This site on a TraR/DksA family transcriptional regulator from a Verrucomicrobiae bacterium poses a problem of mixed chemistry. Its nonpolar side chains are mostly small alanines and valines, set among charged and polar neighbors. A binder has to cover them while accommodating groups that would otherwise be in water. All structures and binding effects described here come from computation, and none from experiment.

The target sequence, which may be one domain of the protein: MTADTLQAYKQRLEAQLGEIRRAVSEHDQGLRDSHSTTVDFTGPDRASELEGLEVENRVLDSEENLIAKIEHALGRIDSGAYGLCEGCGEPIPEARLDAKPSVSLCVDCQSEKEAAEG

The starting design, a 73-residue minibinder: PPLSPAEYFERGADALKRYLDENGPNADPKEALEVARDAMGEVILRRAFAGAKDYENMSAERKLRYLRAFFSN

This is the structural model for those sequences.
Amino acid sequence: MTADTLQAYKQRLEAQLGEIRRAVSEHDQGLRDSHSTTVDFTGPDRASELEGLEVENRVLDSEENLIAKIEHALGRIDSGAYGLCEGCGEPIPEARLDAKPSVSLCVDCQSEKEAAEG
Amino acid sequence: PPLSPAEYFERGADALKRYLDENGPNADPKEALEVARDAMGEVILRRAFAGAKDYENMSAERKLRYLRAFFSN
């Protein structure tokens, strides 16, 4: 992988990280603003309120998982290991990195991982 | 002006996700692949399969599984 290509992936990852962190901050602030409503769950809509809170927590968990993958990829750029599959050690095709620069597995290893997780 | 490869891949991933979400267990692998192709184009679609050893002989079901893993993070 050329130094120019590697720098381009780094810049994309840094941009994505900034975007997601901003979105998480706005999401948290919206949660806190709506969270200032009454805490009384004796009303008929208690189940709906709990359902809404669970959805918001799942969105935050998903964004945190993506942040972790981006941070991991940036660390691999710094260590010189970026672009190598963590499952088999073979180069990850640039088409896959172009689509998802945060991946750490080639398609075959990703497929095996997903099959094992069921 | 033409889109970047990353932008075409994003269009394909979004279109594929929408099709699979809308059709659930009734999703047809051939239709799913056509939806992705329409969104990202044949050239970009074939680049997603550059790592596949036997693309021309892969069934539509195998191609769909490969493409889903290709977009998986």

The starting binder's F9, in helix 1, lies against target A95, D98 and A99. From helix 4, Y66 meets target V107, A69 meets S111, and F70 reaches A95, R96, A99 and V107. The backbones of binder A69, F70 and S72 hydrogen-bond to target R96. In the terminal loop, S72 also hydrogen-bonds to target E114, and N73 to K69 and S102. Every swap below is in the binder, and each step is made on the current lead and compared with it.

## Step 1: positions 6 and 66

A6Q/Y66I ranks far worse, and the binder can no longer be placed reliably on the target. In the starting design, A6 only grazes target R12 and D98, while Y66 rests on V107. Glutamine needs more room than alanine, and branched isoleucine lacks the reach of a ring, so either could be responsible.

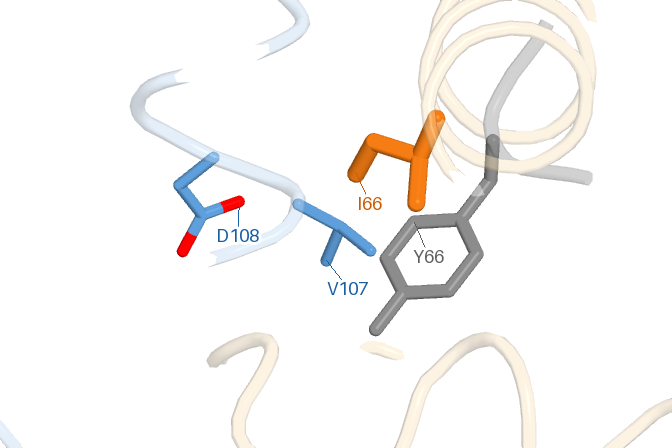
Y66I beside target V107 and D108, with the old side chain gray, the new one orange and target residues blue. Throughout, dashed lines are the polar contacts of just the one model drawn; some don't hold up in repeat predictions, and the text doesn't count them.

## Step 2: position 9

F9Y is predicted to bind more tightly and becomes the current lead. Tyrosine keeps the same contacts with target A95, D98 and A99, and binder A69 gains one with target Q110. The ring still covers the alanines, and its hydroxyl may suit the polar surroundings of D98, although no new hydrogen bond appears there.

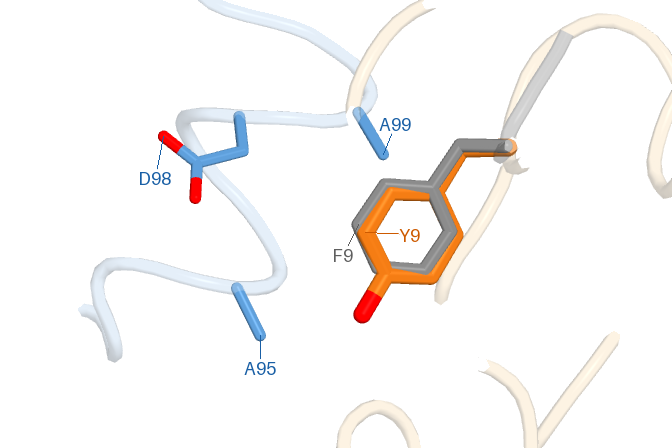
F9Y with target A95, D98 and A99.

## Step 3: positions 9 and 70

With Y9F/F70Y, predicted affinity is far lower and no dependable binding arrangement emerges. The pair effectively moves a hydroxyl from one ring to another. Phenylalanine at position 9 was compatible with a bound model at the start, so suspicion falls on position 70, among target A95, R96, A99 and V107. This step alone cannot separate the swaps.

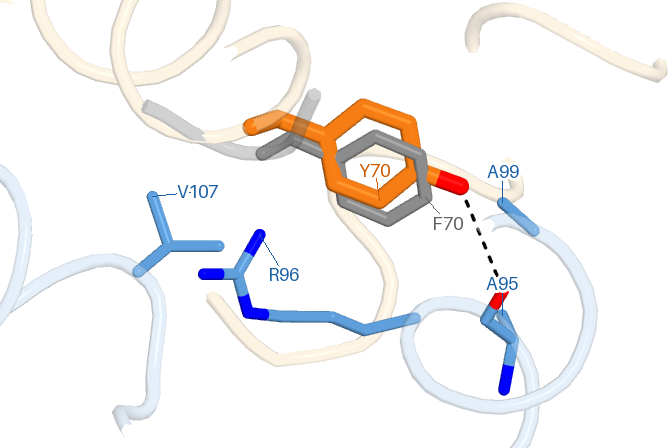
F70Y with target A95, R96, A99 and V107.

## Step 4: positions 70 and 72

The calculation strongly disfavors F70W/S72R, leaving the binder's position uncertain. In the current lead, S72 hydrogen-bonds to target Q110 and E114, and through its backbone to R96. Arginine could in principle pair with E114, but it is much longer than serine and brings positive charge near R96. Tryptophan may also be too broad for the space F70 occupies.

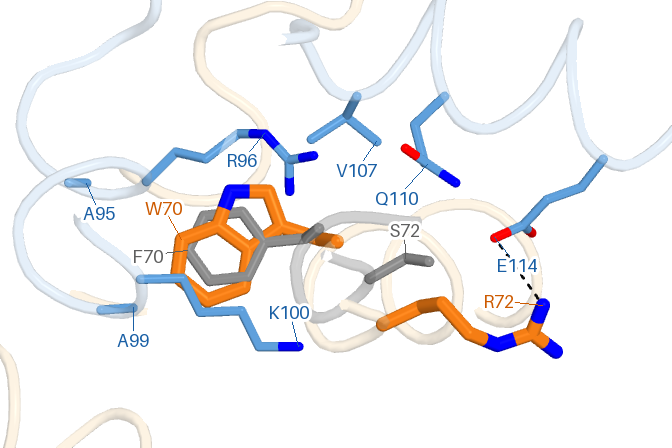
F70W/S72R with target residues including R96, A99, V107, Q110 and E114.

## Step 5: position 66

Y66F underperforms in silico, so tyrosine stays. Both rings lie against target V107, and the contacts do not explain the difference. With target D108 next door, this spot may prefer a ring that carries a polar group.

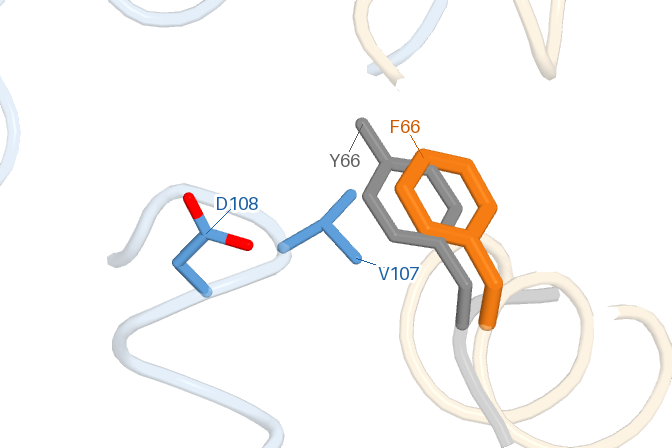
Y66F with target V107 and D108.

## Step 6: positions 13 and 44

A13G/I44M ranks better, and both swaps join F9Y in the current lead. Neither position 13 in helix 1 nor position 44 in helix 3 makes lasting contact with the target, before or after. A smaller residue and a more flexible one might let the binder's helices settle differently, but that is conjecture, and neither swap can be credited alone.

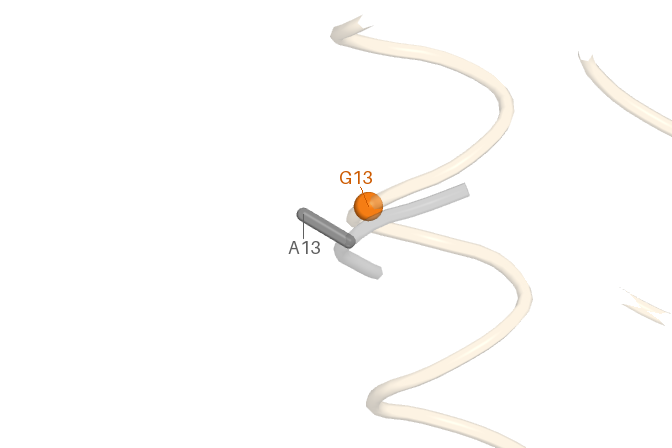
A13G, with no target residue near enough to be drawn.

## Step 7: positions 70 and 72

F70E/S72E is predicted to bind far more weakly, with no trustworthy model of the complex. Glutamate might seem a natural partner for target R96, yet at position 70 it replaces the ring covering A95, A99 and V107 with a charge that is costly to bury. At position 72 it could repel target E114, to which serine hydrogen-bonds. Both are plausible penalties.

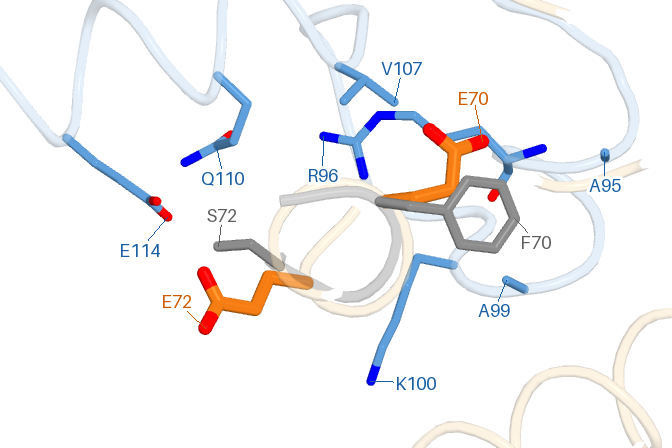
F70E/S72E laid onto the earlier design's pose, with target residues including R96, V107, Q110 and E114.

## Step 8: position 66

Y66W leaves predicted affinity about the same, and the current lead keeps tyrosine. The larger ring holds on to target V107 and extends to D108, without a net gain. Tryptophan and tyrosine both combine an aromatic face with a hydrogen-bond donor, which may be why they fare better here than phenylalanine.

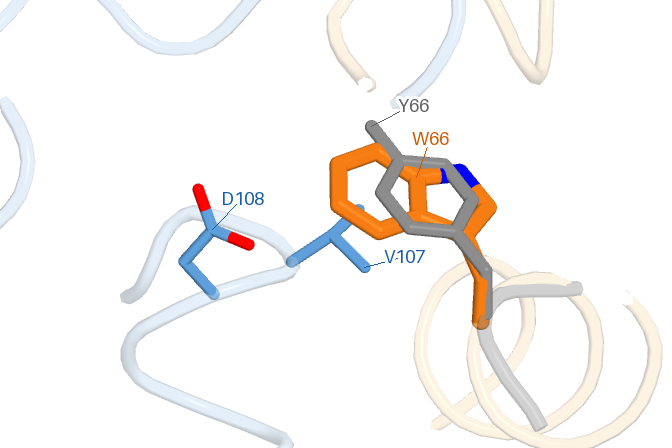
Y66W with target V107 and D108.

## Step 9: positions 5 and 66

P5R/Y66R is disfavored by the calculation. In helix 1, R5 turns proline's contact with target D98 into a salt bridge, while R66 keeps the V107 contact and forms a salt bridge with D108. The charges find partners, yet the design loses ground. Exposed ion pairs compete with water and restrain flexible side chains, so they may not repay the loss of the proline and tyrosine rings.

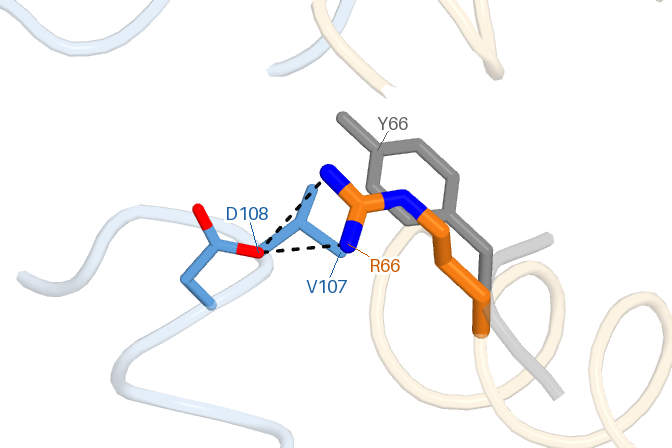
Y66R with target V107 and D108.

## Step 10: position 5

Predicted affinity is lower for P5T. Proline sits against target D98, whereas threonine only brushes it. Proline's rigid ring may both supply that contact and help define the start of helix 1, a reading that also fits the arginine variant.

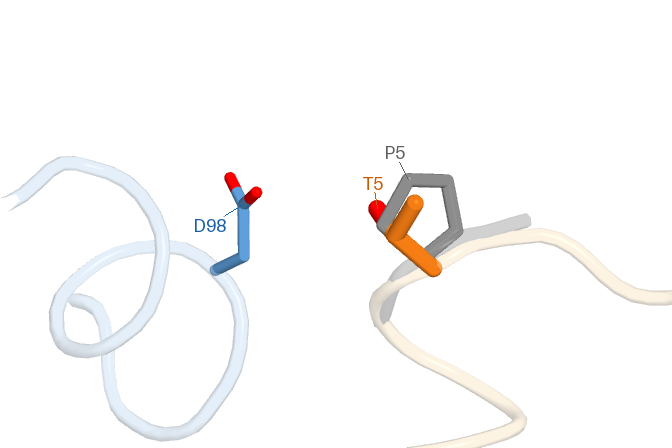
P5T with target D98.

## Step 11: position 70

F70H, on its own, ranks far worse and yields no convincing placement. Histidine keeps a flat ring, but it is smaller and more polar than phenylalanine. It probably covers target A95, A99 and V107 less well and brings nitrogens that need hydrogen-bond partners. Aromatic character alone does not appear sufficient here.

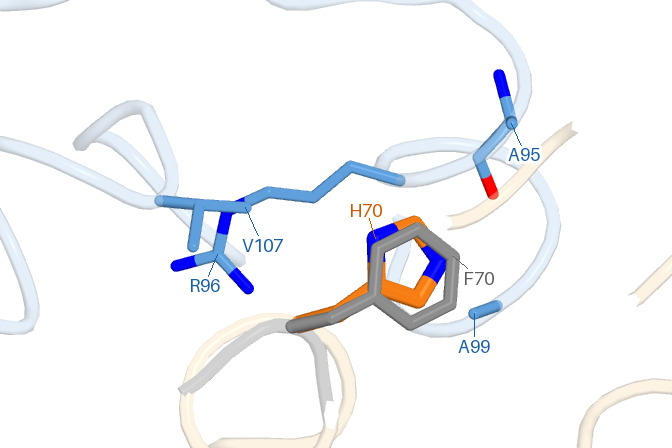
F70H laid onto the earlier design's pose, with target A95, R96, A99 and V107.

## Step 12: positions 47 and 71

R47Y/F71E underperforms by a wide margin in silico, and the bound arrangement becomes uncertain. In the current lead, R47 in helix 3 just reaches target A95, and F71 in helix 4 leans on A99. Glutamate puts a charge where a ring met a methyl group, while tyrosine removes a charge and changes the shape beside A95. Their effects cannot be untangled.

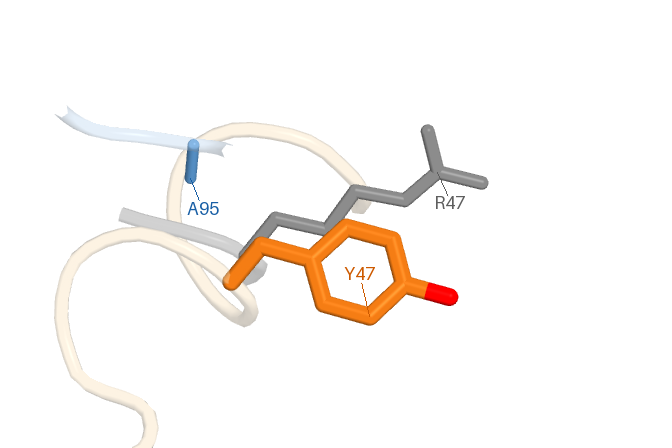
R47Y laid onto the earlier design's pose, with target A95.

## Step 13: positions 47 and 73

For R47L/N73V, predicted affinity drops sharply and no reliable complex is found. Binder N73 lies along target K69, hydrogen-bonds to it through the backbone, and also hydrogen-bonds to S102. Valine has no polar side chain to offer this region. R47 has only a marginal contact with target A95, but replacing it could disturb the binder itself, so the cause remains open.

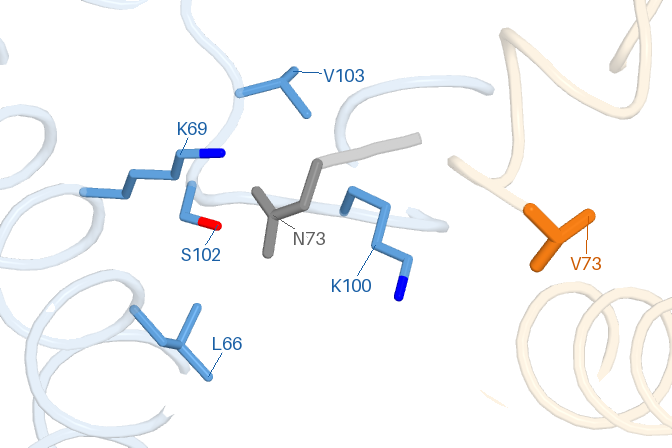
N73V laid onto the earlier design's pose, with target L66, K69, K100, S102 and V103.

## Step 14: position 70

F70Y alone is strongly disfavored by the calculation, which cannot settle on how the binder sits. One added hydroxyl is enough, supporting the suspicion from step 3. The space among target A95, R96, A99 and V107 probably offers it neither room nor a partner. A displaced ring could also upset the backbone hydrogen bonds to R96. The same chemical change helps the prediction at position 9, so the surroundings evidently decide its value.

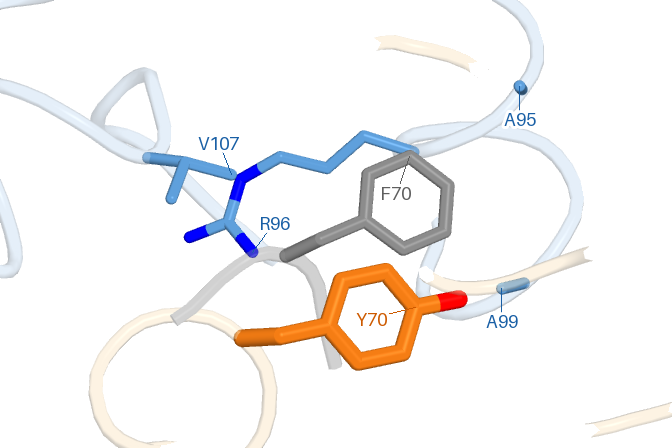
F70Y among target A95, R96, A99 and V107.

## Step 15: positions 6 and 48

A6H/A48Y is predicted to bind much more weakly, and its placement is unresolved. Binder A6 skims target R12 and D98, and A48 in helix 3 skims A95. Such light contacts need not mean there is space to fill. Either new ring could crowd the target or the binder's own helices.

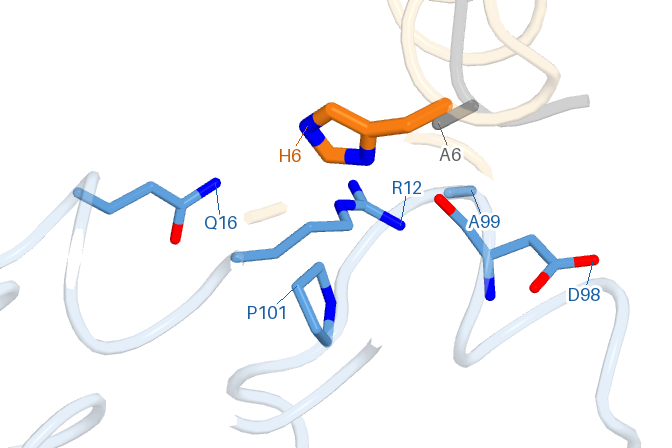
A6H laid onto the earlier design's pose, with target residues including R12, D98 and A99.

## Step 16: positions 9 and 66

Y9R/Y66L ranks far worse, without a credible bound model. It removes both the ring over target A95, D98 and A99 and the ring on V107. Arginine could pair with D98 but is probably a poorer cover for the alanines, and leucine offers neither a flat face nor a polar group. Neither swap is isolated.

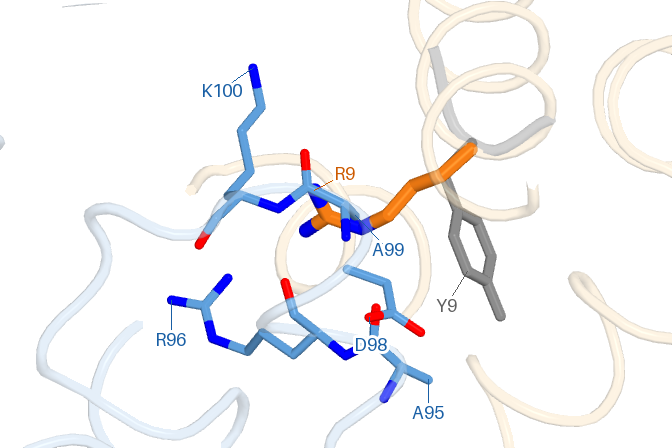
Y9R laid onto the earlier design's pose, with target A95, R96, D98, A99 and K100.

## Step 17: positions 71 and 73

Predicted affinity is far lower with F71N/N73E, although the binder can still be placed. N71 gives up phenylalanine's contact with target A99 and only grazes K100. E73 keeps the backbone hydrogen bond to target K69 but loses the close fit against it and the bond to S102. Elsewhere, binder Y9 loses target D98 and S72 loses its hydrogen bond to Q110, suggesting that changes at the tail unsettle the wider interface.

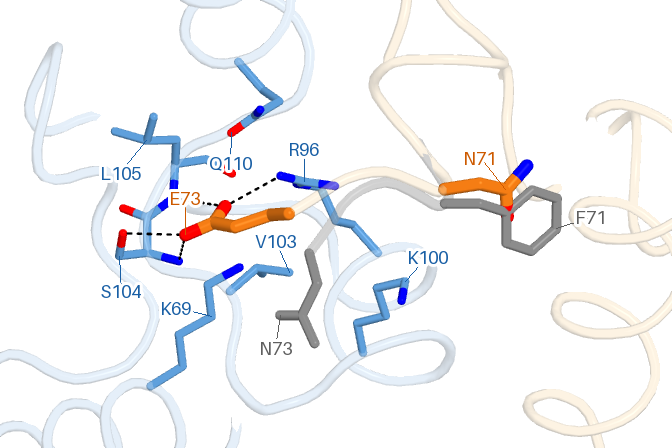
F71N/N73E with target residues including K69, R96, K100 and Q110.

## The resulting design

The best design overall is the one from step 6, carrying F9Y/A13G/I44M. It ranks far better than the start, and its interface is predicted with confidence.

Its sequence: PPLSPAEYYERGGDALKRYLDENGPNADPKEALEVARDAMGEVMLRRAFAGAKDYENMSAERKLRYLRAFFSN

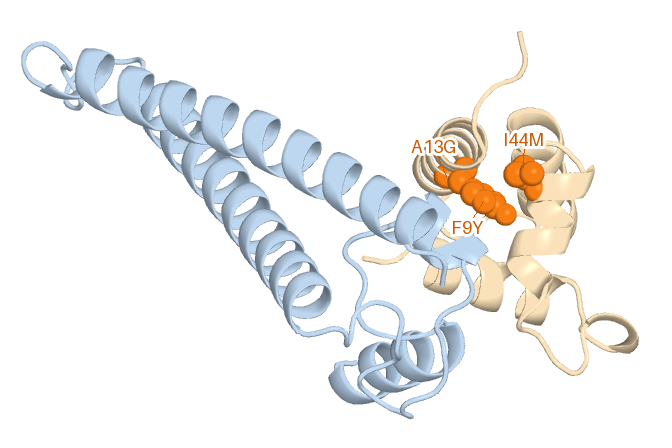
The final complex, with the target pale blue, the binder pale orange and the side chains that differ from the start as orange spheres.

## What this target wants

The predictions favor rings over the target's small nonpolar residues, with a different requirement at each spot. Binder position 70 is the clearest case: phenylalanine fits among target A95, R96, A99 and V107, and either tyrosine or histidine alone causes a large predicted loss. Position 9 favors tyrosine over phenylalanine against target A95, D98 and A99. Position 66 accepts tyrosine or tryptophan on target V107, and position 5 favors proline beside D98.

The models also favor retaining the binder's tail, with the backbones of A69, F70 and S72 bonded to target R96. Alongside them, F71 covers target A99, small polar S72 reaches Q110 and E114, and N73 engages K69 and S102. The evidence for those three side chains comes only from paired swaps, as does the support for G13 and M44 away from the interface.

The calculations argue against trading rings for charges, even where salt bridges form. With less certainty, they also discourage enlarging binder A6 or A48, replacing R47, or putting an aliphatic side chain at position 66.